Fitting a small helical binder to a mixed protein surface

How do you bind a surface on which greasy side chains and charged ones sit side by side? Covering a tyrosine or an isoleucine pays, but covering an arginine or an aspartate strips away water, and the binder must offer something in return. That is the problem posed by our target, a restriction endonuclease type II-like domain-containing protein from Selenomonas. Every structure and every change in binding you will meet here is a computer's prediction, and none is an observation.

The target sequence: MNNIETMFYNAWIERGEEEKKRGIRPTRIRPQVPCGGYIIDFVVDYRFQIDTIKVAIEIDGHESHKTKAQRFNDYARERFLMAKRMLVIRFAASEVFVDAAACVNEVWQILYGLDYSFYAYGGKKFDEGIQFEQDWSSGRIRRSPYEPSAVELTE

The starting binder, 84 residues long: GEEEREKLVEIITKLLIEAMNGSKEARETALEILKELKLDDEAAKILFALTFKKLREELGDIEDAFWAFRVLIDLVYEVKEEEQ

Computed backbone of the complex, before any changes:
């Protein structure tokens, strides 16, 4: 791991101490994970419901002046990781350098949003739209699962 | 049936809030309850949905509700690991 990746890793481990204080075993992070000929900077094993999903976290050192070939390689890498059913989150190295803890917190906010959206929308088949509408009216969820999008296209 | 399920969710929710706030005893009690329930995957999903709803109703802070919910997730994973 380079210095920037180490800053991110240390911030993640520090967040794990907050989990421990709350009676939660820290969420695992693995650096430098081989996958299909690529090396992923970090893989997080996120406990989502009864299944663990994999979150690929990439720290990109390329800041400007990427060639077309470099862009193709970046895009192909992302499609490959998506095909492996990974949730991909990318940070510029400069973001991590400025505030690694904020980057870690943003990962957690994304994951909190995933849980929230799932339980308020897709995962509550028999806790219907009533609970979703309550969360929507409180401003915590932006969409009703029963609101057809075609209605929004009319005046 | 439904009354018993609602009472279970209320008990679990209170224990999760206490565990989130540092009570190791509440965490251990919740773990013991979950072990005795012997939840299969479908029952666990139902418990997650109902408990998440209850936590959101009980707690004003969205982050606190997620922390308490994550305690439940961790406990259920711990139960499953011990069954292996």
């Amino acid at each position: 791991m380079n210095n920037i990746e180490t800053m991110f890793y240390n911030a993640w481990i520090e967040r794990g101490e907050e989990e421990k204080k709350r009676g939660i075993r820290p969420t695992r992070i693995r650096p430098q994970v081989p996958c299909g000929g690529y090396i992923i900077d970090f893989v997080v094993d996120y406990r989502f419901q009864i299944d663990t999903i994999k979150v690929a976290i990439e720290i990109d050192g390329h800041e400007s002046h990427k060639t077309k070939a470099q862009r193709f390689n970046d895009y192909a890498r992302e499609r490959f990781l998506m095909a492996k059913r990974m949730l991909v989150i990318r940070f510029a190295a400069s973001e991590v350098f400025v505030d690694a803890a904020a980057c870690v917190n943003e990962v957690w906010q994304i994951l909190y949003g995933l849980d929230y959206s799932f339980y308020a929308y897709g995962g509550k088949k028999f806790d219907e739209g009533i609970q979703f509408e309550q969360d929507w009216s409180s401003g915590r969820i932006r969409r009703s699962p029963y609101e057809p999008s075609a209605v929004e296209l009319t005046e | 049936g439904e009354e018993e399920r609602e009472k279970l969710v209320e008990i679990i929710t209170k224990l999760l809030i206490e565990a989130m706030n540092g009570s190791k005893e509440a965490r251990e009690t919740a773990l013991e309850i979950l072990k005795e329930l012997k939840l299969d995957d479908e029952a666990a999903k139902i418990l997650f949905a109902l408990t998440f709803k209850k936590l959101r109703e009980e707690l004003g802070d969205i982050e606190d509700a997620f922390w308490a919910f994550r305690v439940l997730i961790d406990l259920v994973y711990e139960v499953k690991e011990e069954e292996q």

The binder works mainly through its third and fourth helices. They face two target helices, one bearing Arg22 and the other Tyr112, Asp115, Tyr116 and Tyr119, along with the loop from Gly23 to Arg25 and the strand and turn from Tyr46 to Asp51. Substitutions are always in the binder, and the residues they touch are the target's. A script picks them, and each mutant is built on and compared with the best design so far, the incumbent.

We begin with Ala49→Gly/Lys53→Pro/Asp74→Lys. In helix 3, Ala49 grazes Tyr119 and Lys53 grazes Lys124. In helix 4, Asp74 lies against Ile24 and Arg25, hydrogen-bonds to the Arg25 backbone, and forms salt bridges with Arg25 and Arg47. The modelled interface deteriorates sharply, and no reliable pose emerges. A lysine between two arginines should be repelled, but glycine and proline also destabilize helices, so the blame may be shared.

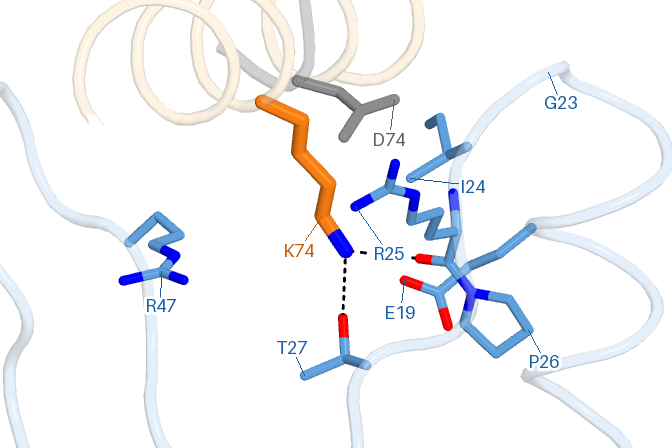
Asp74→Lys near the target's Ile24, Arg25 and Arg47, with the old side chain in gray, the new one in orange and target residues in blue. Here and below, any dashes link polar atoms that lie close in one sampled model; only those that persist from model to model count as bonds in the text.

Next is Met20→Trp/Asp74→Leu. Met20, in helix 1, rests on Arg22, and Asp74 again gives up its arginine partners. This mutant comes out far behind in the prediction, with no trustworthy placement. Leucine avoids repulsion but cannot pair with a charge, and the bulky tryptophan may add trouble of its own.

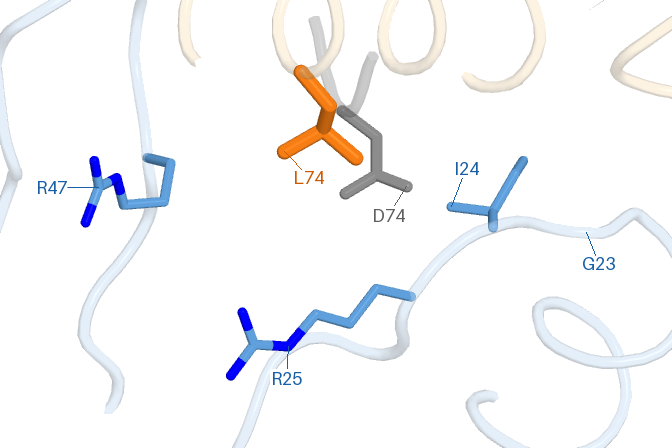
Asp74→Leu beside the target's Ile24, Arg25 and Arg47.

In Trp67→Asn/Asp74→Tyr, the aspartate goes together with a helix 4 tryptophan that spreads across Arg15, Glu18, Glu19, Arg22 and Ile24. The result is greatly inferior by the score. The model cannot settle on a complex, plausibly because a broad packing surface and the salt bridges disappear at once.

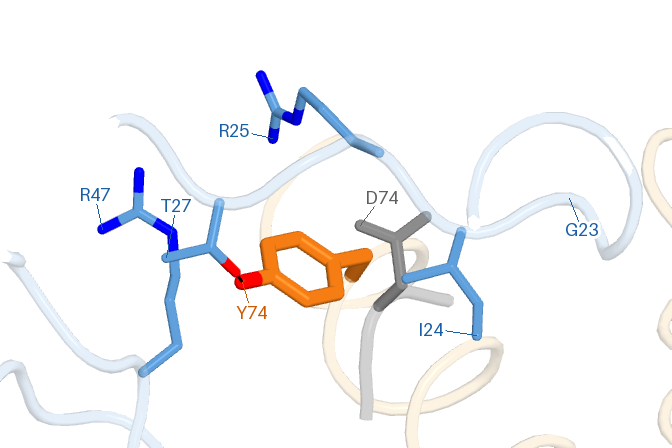
Asp74→Tyr with the target's Ile24, Arg25 and Arg47.

Now consider Ile73→Val/Tyr77→His, both in helix 4. Ile73 leans on Arg47, while Tyr77 contacts Arg47 and Ile50 and hydrogen-bonds to the backbone of Gln49 and Asp51. The modelled interface improves, and this becomes the incumbent. Val73 still meets Arg47. His77 keeps that arginine and the backbone bonds, trading Ile50 for Asp51, and the binder's Arg70 now reaches Ile24. Smaller side chains may seat the helix better against this polar turn, though we cannot credit either alone.

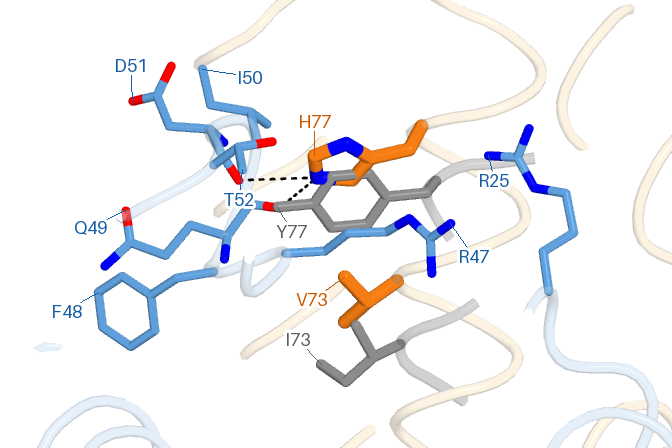
Ile73→Val/Tyr77→His facing the target's Arg47, Gln49, Ile50 and Asp51.

Ile62→Gly/Arg70→Glu stays in helix 4. Ile62 touches Tyr116. Arg70 lies against Ile24 and Tyr46, hydrogen-bonds to Tyr46 and the Arg47 backbone, and forms a salt bridge with Asp115. The prediction is about level, so the incumbent stays. Gly62 loses contact, and Glu70 still bonds to Tyr46 but sits near the like charge of Asp115. The binder shifts, bringing its Asp61 to Tyr116, Glu63 to Gln109 and Phe66 to Trp108. These contacts may compensate, or the salt bridge may have been worth little.

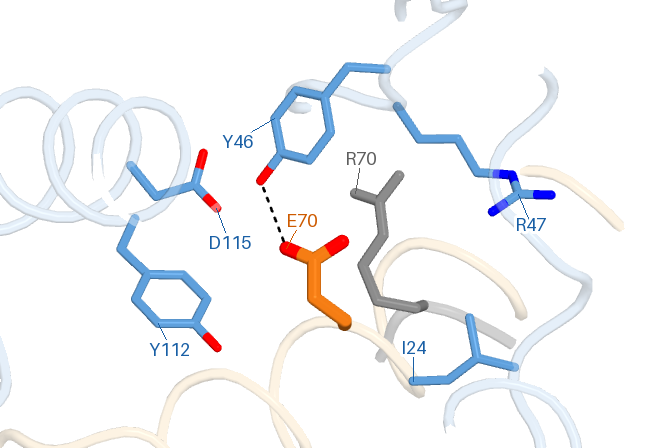
Arg70→Glu among the target's Tyr46, Arg47 and Asp115.

Phe48→Leu/Arg56→Met/Arg70→Asn removes that same arginine and alters helix 3, where Phe48 touches Gln49, Ile50 and Tyr119, and Arg56 by now only brushes Tyr116. The mutant outperforms the incumbent in silico and replaces it. In a shifted pose, Leu48 keeps Gln49 and Tyr119, and the binder's Lys45 gains Gln49. Met56 has no lasting partner, and Asn70 just skims its neighbors. The contacts do not explain the gain. Perhaps partly burying an arginine costs as much as its bonds repay, but no substitution is isolated here.

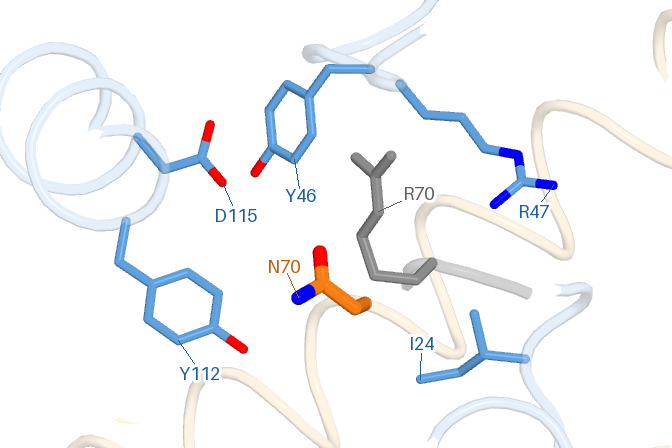
Arg70→Asn near the target's Ile24, Tyr46, Tyr112 and Asp115.

Take Glu63→Asp/Val71→Arg, in helix 4. Glu63 is only lightly in touch with Tyr112, and Val71 sits on Ile24. By the score, this mutant is much inferior. Asp63 has no regular partner. Arg71 hydrogen-bonds to the Arg22 backbone, but the Ile24 contact goes, as do the binder's Met20 bond to Arg22 and its Arg27 packing against Gly23. A long, charged side chain probably disrupts a spot suited to a compact nonpolar one.

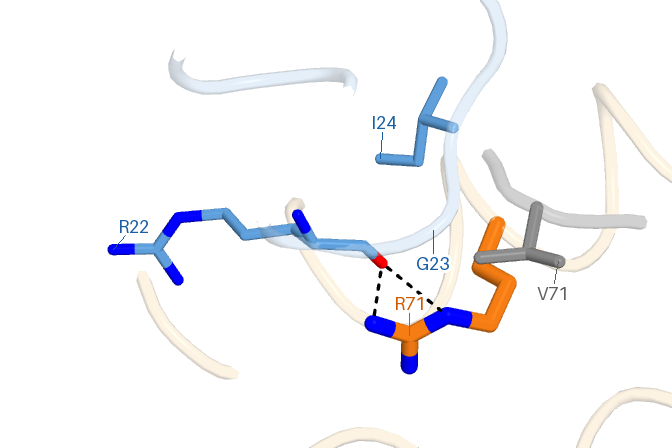
Val71→Arg beside the target's Arg22, Gly23 and Ile24.

Ala19→Leu/His77→Tyr restores the original tyrosine in place of the histidine that meets Arg47, Gln49 and Asp51. It also enlarges a helix 1 alanine that grazes Lys21, Arg22 and Gly23. The mutant falls far behind in the prediction and has no dependable pose. Since the starting design docks with Tyr77, crowding by Leu19 is a reasonable suspect, though an unproven one.

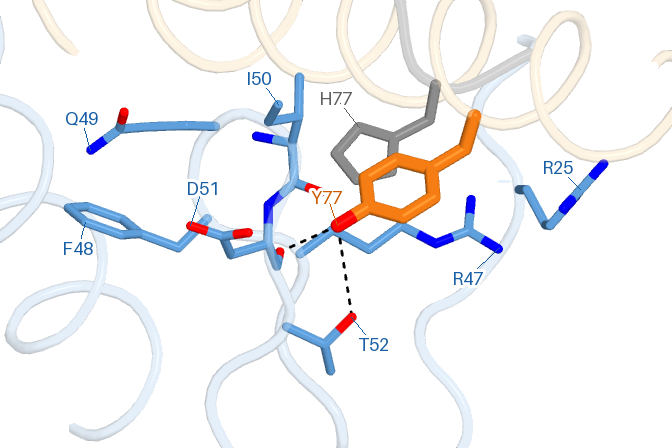
His77→Tyr with the target's Arg47, Gln49, Ile50 and Asp51.

What about Lys45→Phe/Val71→Asp? Lys45, in helix 3, lies along Gln49 and Ile50, and Val71 covers Ile24. The mutant underperforms badly in silico, leaving the binder's position uncertain. Both charges have now fared poorly at 71, which fits a need for nonpolar contact with Ile24, although the rigid ring at 45 may also interfere.

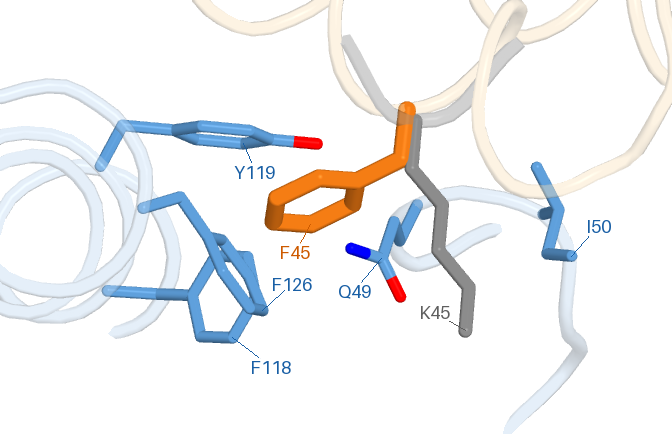
Lys45→Phe, laid onto the incumbent's pose, near the target's Gln49, Ile50 and Tyr119.

Glu57→Asp/Asp74→Met changes a helix 3 residue with no settled contact, along with the aspartate that bridges Arg25 and Arg47. The modelled interface deteriorates severely. Asp57 remains idle. Met74 fits against Gly23, Ile24 and Arg25, but the salt bridges and backbone bond are gone. The binder's Arg27 also loses its bond to Gly23, and Glu78 leaves Arg25, while Met56 gains Tyr116. Filling the space at 74 apparently cannot replace the charge.

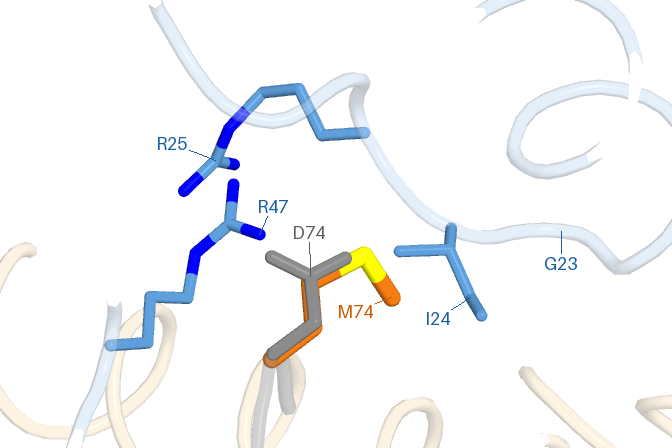
Asp74→Met against the target's Gly23, Ile24, Arg25 and Arg47.

In Lys53→Glu/Glu57→Tyr, neither of the original helix 3 residues holds on to the target. The score hardly moves, and we keep the incumbent. Glu53 finds no partner, while Tyr57 reaches Arg143. These positions seem peripheral enough that an added contact matters little.

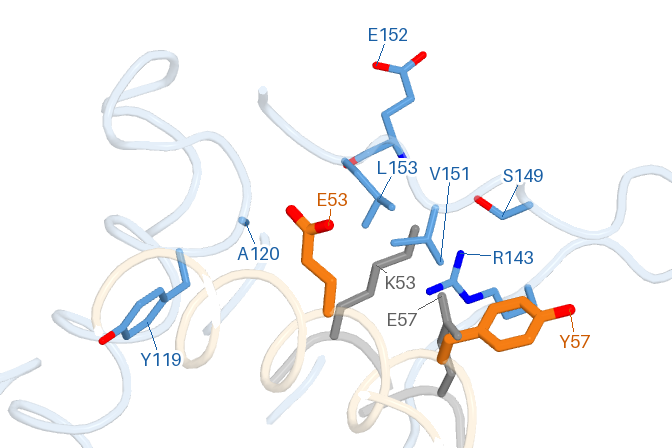
Lys53→Glu/Glu57→Tyr with the target's Tyr119 and Arg143.

Gly60→Lys/Glu63→Gln alters a loop glycine that makes no regular contact and the glutamate that brushes Tyr112. In silico it is roughly a tie, and the incumbent stands. Lys60 stays unengaged, and Gln63 hydrogen-bonds to Gln109. An exposed hydrogen bond competes with water, which may be why it earns nothing.

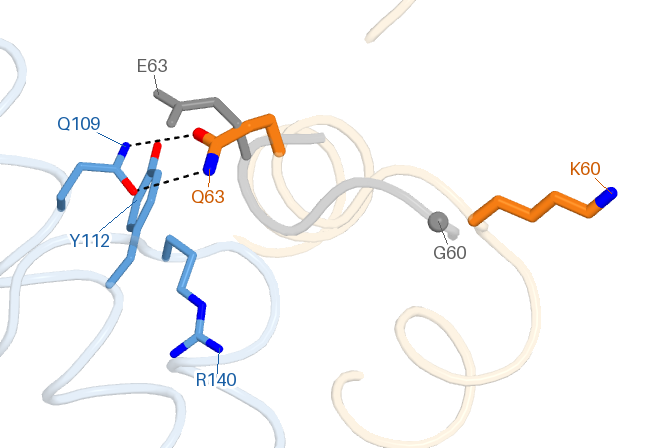
Gly60→Lys/Glu63→Gln near the target's Gln109 and Tyr112.

Trp67→Ser/Asp74→Tyr/Lys80→Thr replaces the tryptophan lying across the Arg22 helix, the bridging aspartate, and a helix 4 lysine that skims Ile50. It comes out far behind in the prediction, without a credible pose. As with asparagine at 67, a small polar residue probably leaves too much surface uncovered, but both mutants also lack Asp74, so we cannot separate the effects.

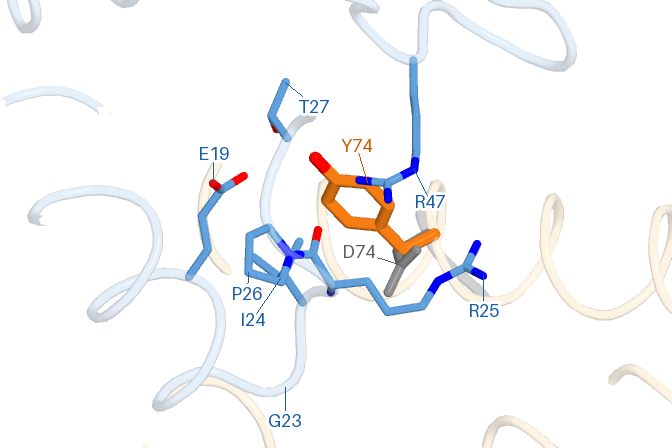
Asp74→Tyr, overlaid on the incumbent's pose, among the target's Ile24, Arg25 and Arg47.

Consider Met20→Leu/Ala49→Gly/Phe52→Ile. Met20 makes a backbone hydrogen bond with Arg22, Ala49 now rests on Tyr119, and Phe52, also in helix 3, lies against Tyr116 and Tyr119. This mutant is inferior by the score, though less drastically. Leu20 touches Arg22, Ile52 keeps both tyrosines, and Gly49 is left with a faint contact. The pose moves: the binder's Met56 gains Tyr116 and Ile62 gains Tyr112, but Leu48 loses Tyr119 and Lys45 loses Gln49. Thinner packing around Tyr119 is a likely cost.

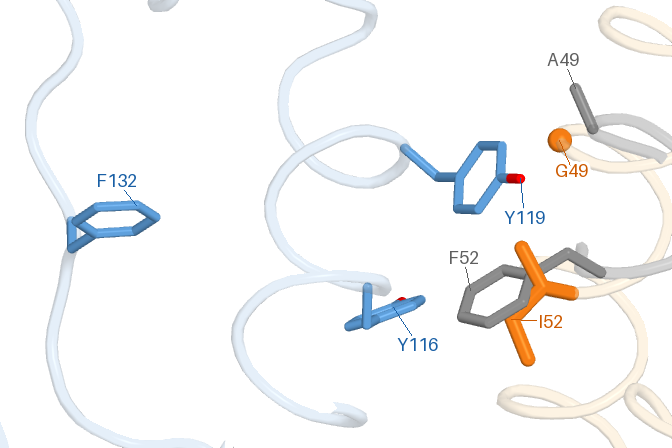
Ala49→Gly/Phe52→Ile facing the target's Tyr116 and Tyr119.

Met20→Asp/His77→Trp changes the methionine beside Arg22 and the histidine that bonds to the backbone of Gln49 and Asp51. It underperforms in silico by a wide margin. Asp20 forms a salt bridge with Arg22. Trp77 adds Ile50 to its packing but drops the Asp51 backbone bond. The binder's Glu63 gains Tyr112, while Lys45, Leu48 and Glu78 lose Gln49, Tyr119 and Arg25 respectively. The larger ring may wedge the surfaces apart, and the new salt bridge does not rescue the mutant.

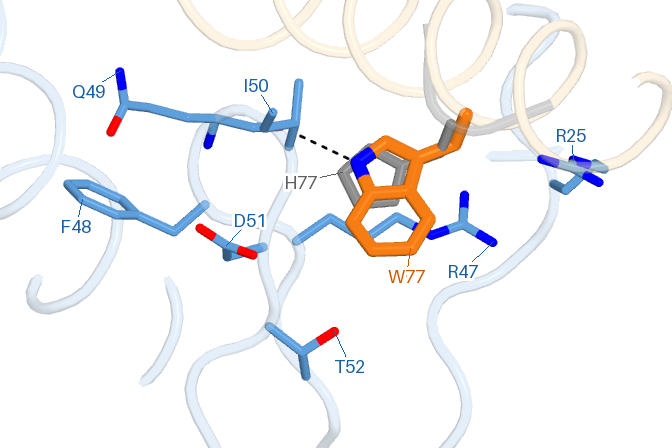
His77→Trp beside the target's Arg47, Gln49, Ile50 and Asp51.

Then we have Met56→Phe/Asp74→Ser/Lys80→Glu. Met56 has no lasting partner, Asp74 holds Arg25 and Arg47, and Lys80 lightly touches Ile50. The modelled interface deteriorates heavily, and no convincing pose is found. Serine is small and polar but uncharged, so lost salt bridges are again the simplest explanation.

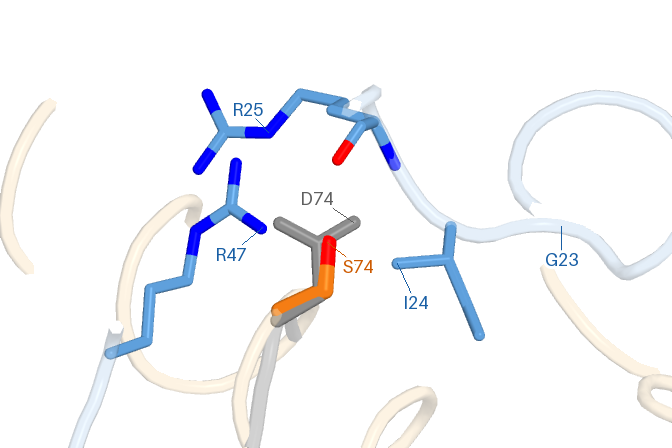
Asp74→Ser, placed on the incumbent's pose, with the target's Ile24, Arg25 and Arg47.

The best design overall therefore carries Phe48→Leu/Arg56→Met/Arg70→Asn/Ile73→Val/Tyr77→His. It comes out far ahead of the start in the prediction, with a confidently modelled interface.

Its sequence: GEEEREKLVEIITKLLIEAMNGSKEARETALEILKELKLDDEAAKILLALTFKKLMEELGDIEDAFWAFNVLVDLVHEVKEEEQ

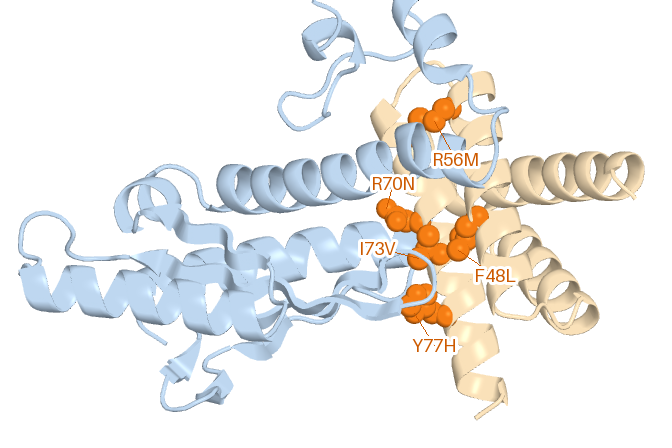
The final complex, with the target in pale blue, the binder in pale orange and the side chains that differ from the start as orange spheres.

So what does this target want from a binder? Above all, the predictions favor aspartate at 74, paired with the target's Arg25 and Arg47. Every mutant lacking it falls far behind, although none changes it alone. Around it they favor a compact nonpolar Val71 on Ile24 and the broad ring of Trp67 against the Arg22 helix. The target's Tyr112, Tyr116 and Tyr119 are covered by the binder's nonpolar Leu48, Ala49, Phe52, Ile62, Phe66 and Phe69, though Phe66 and Phe69 are never varied. At the strand and turn, the favored pair is Val73 with His77, a modest ring that bonds to the target's backbone.

The predictions do not require arginine at 70, and they show little reward for extra contacts from 57 or 63. With the caution that substitutions always come in groups, they argue against losing the charge at 74, adding one at 71, shrinking 67, enlarging 19 or 77, and putting glycine or proline into helix 3.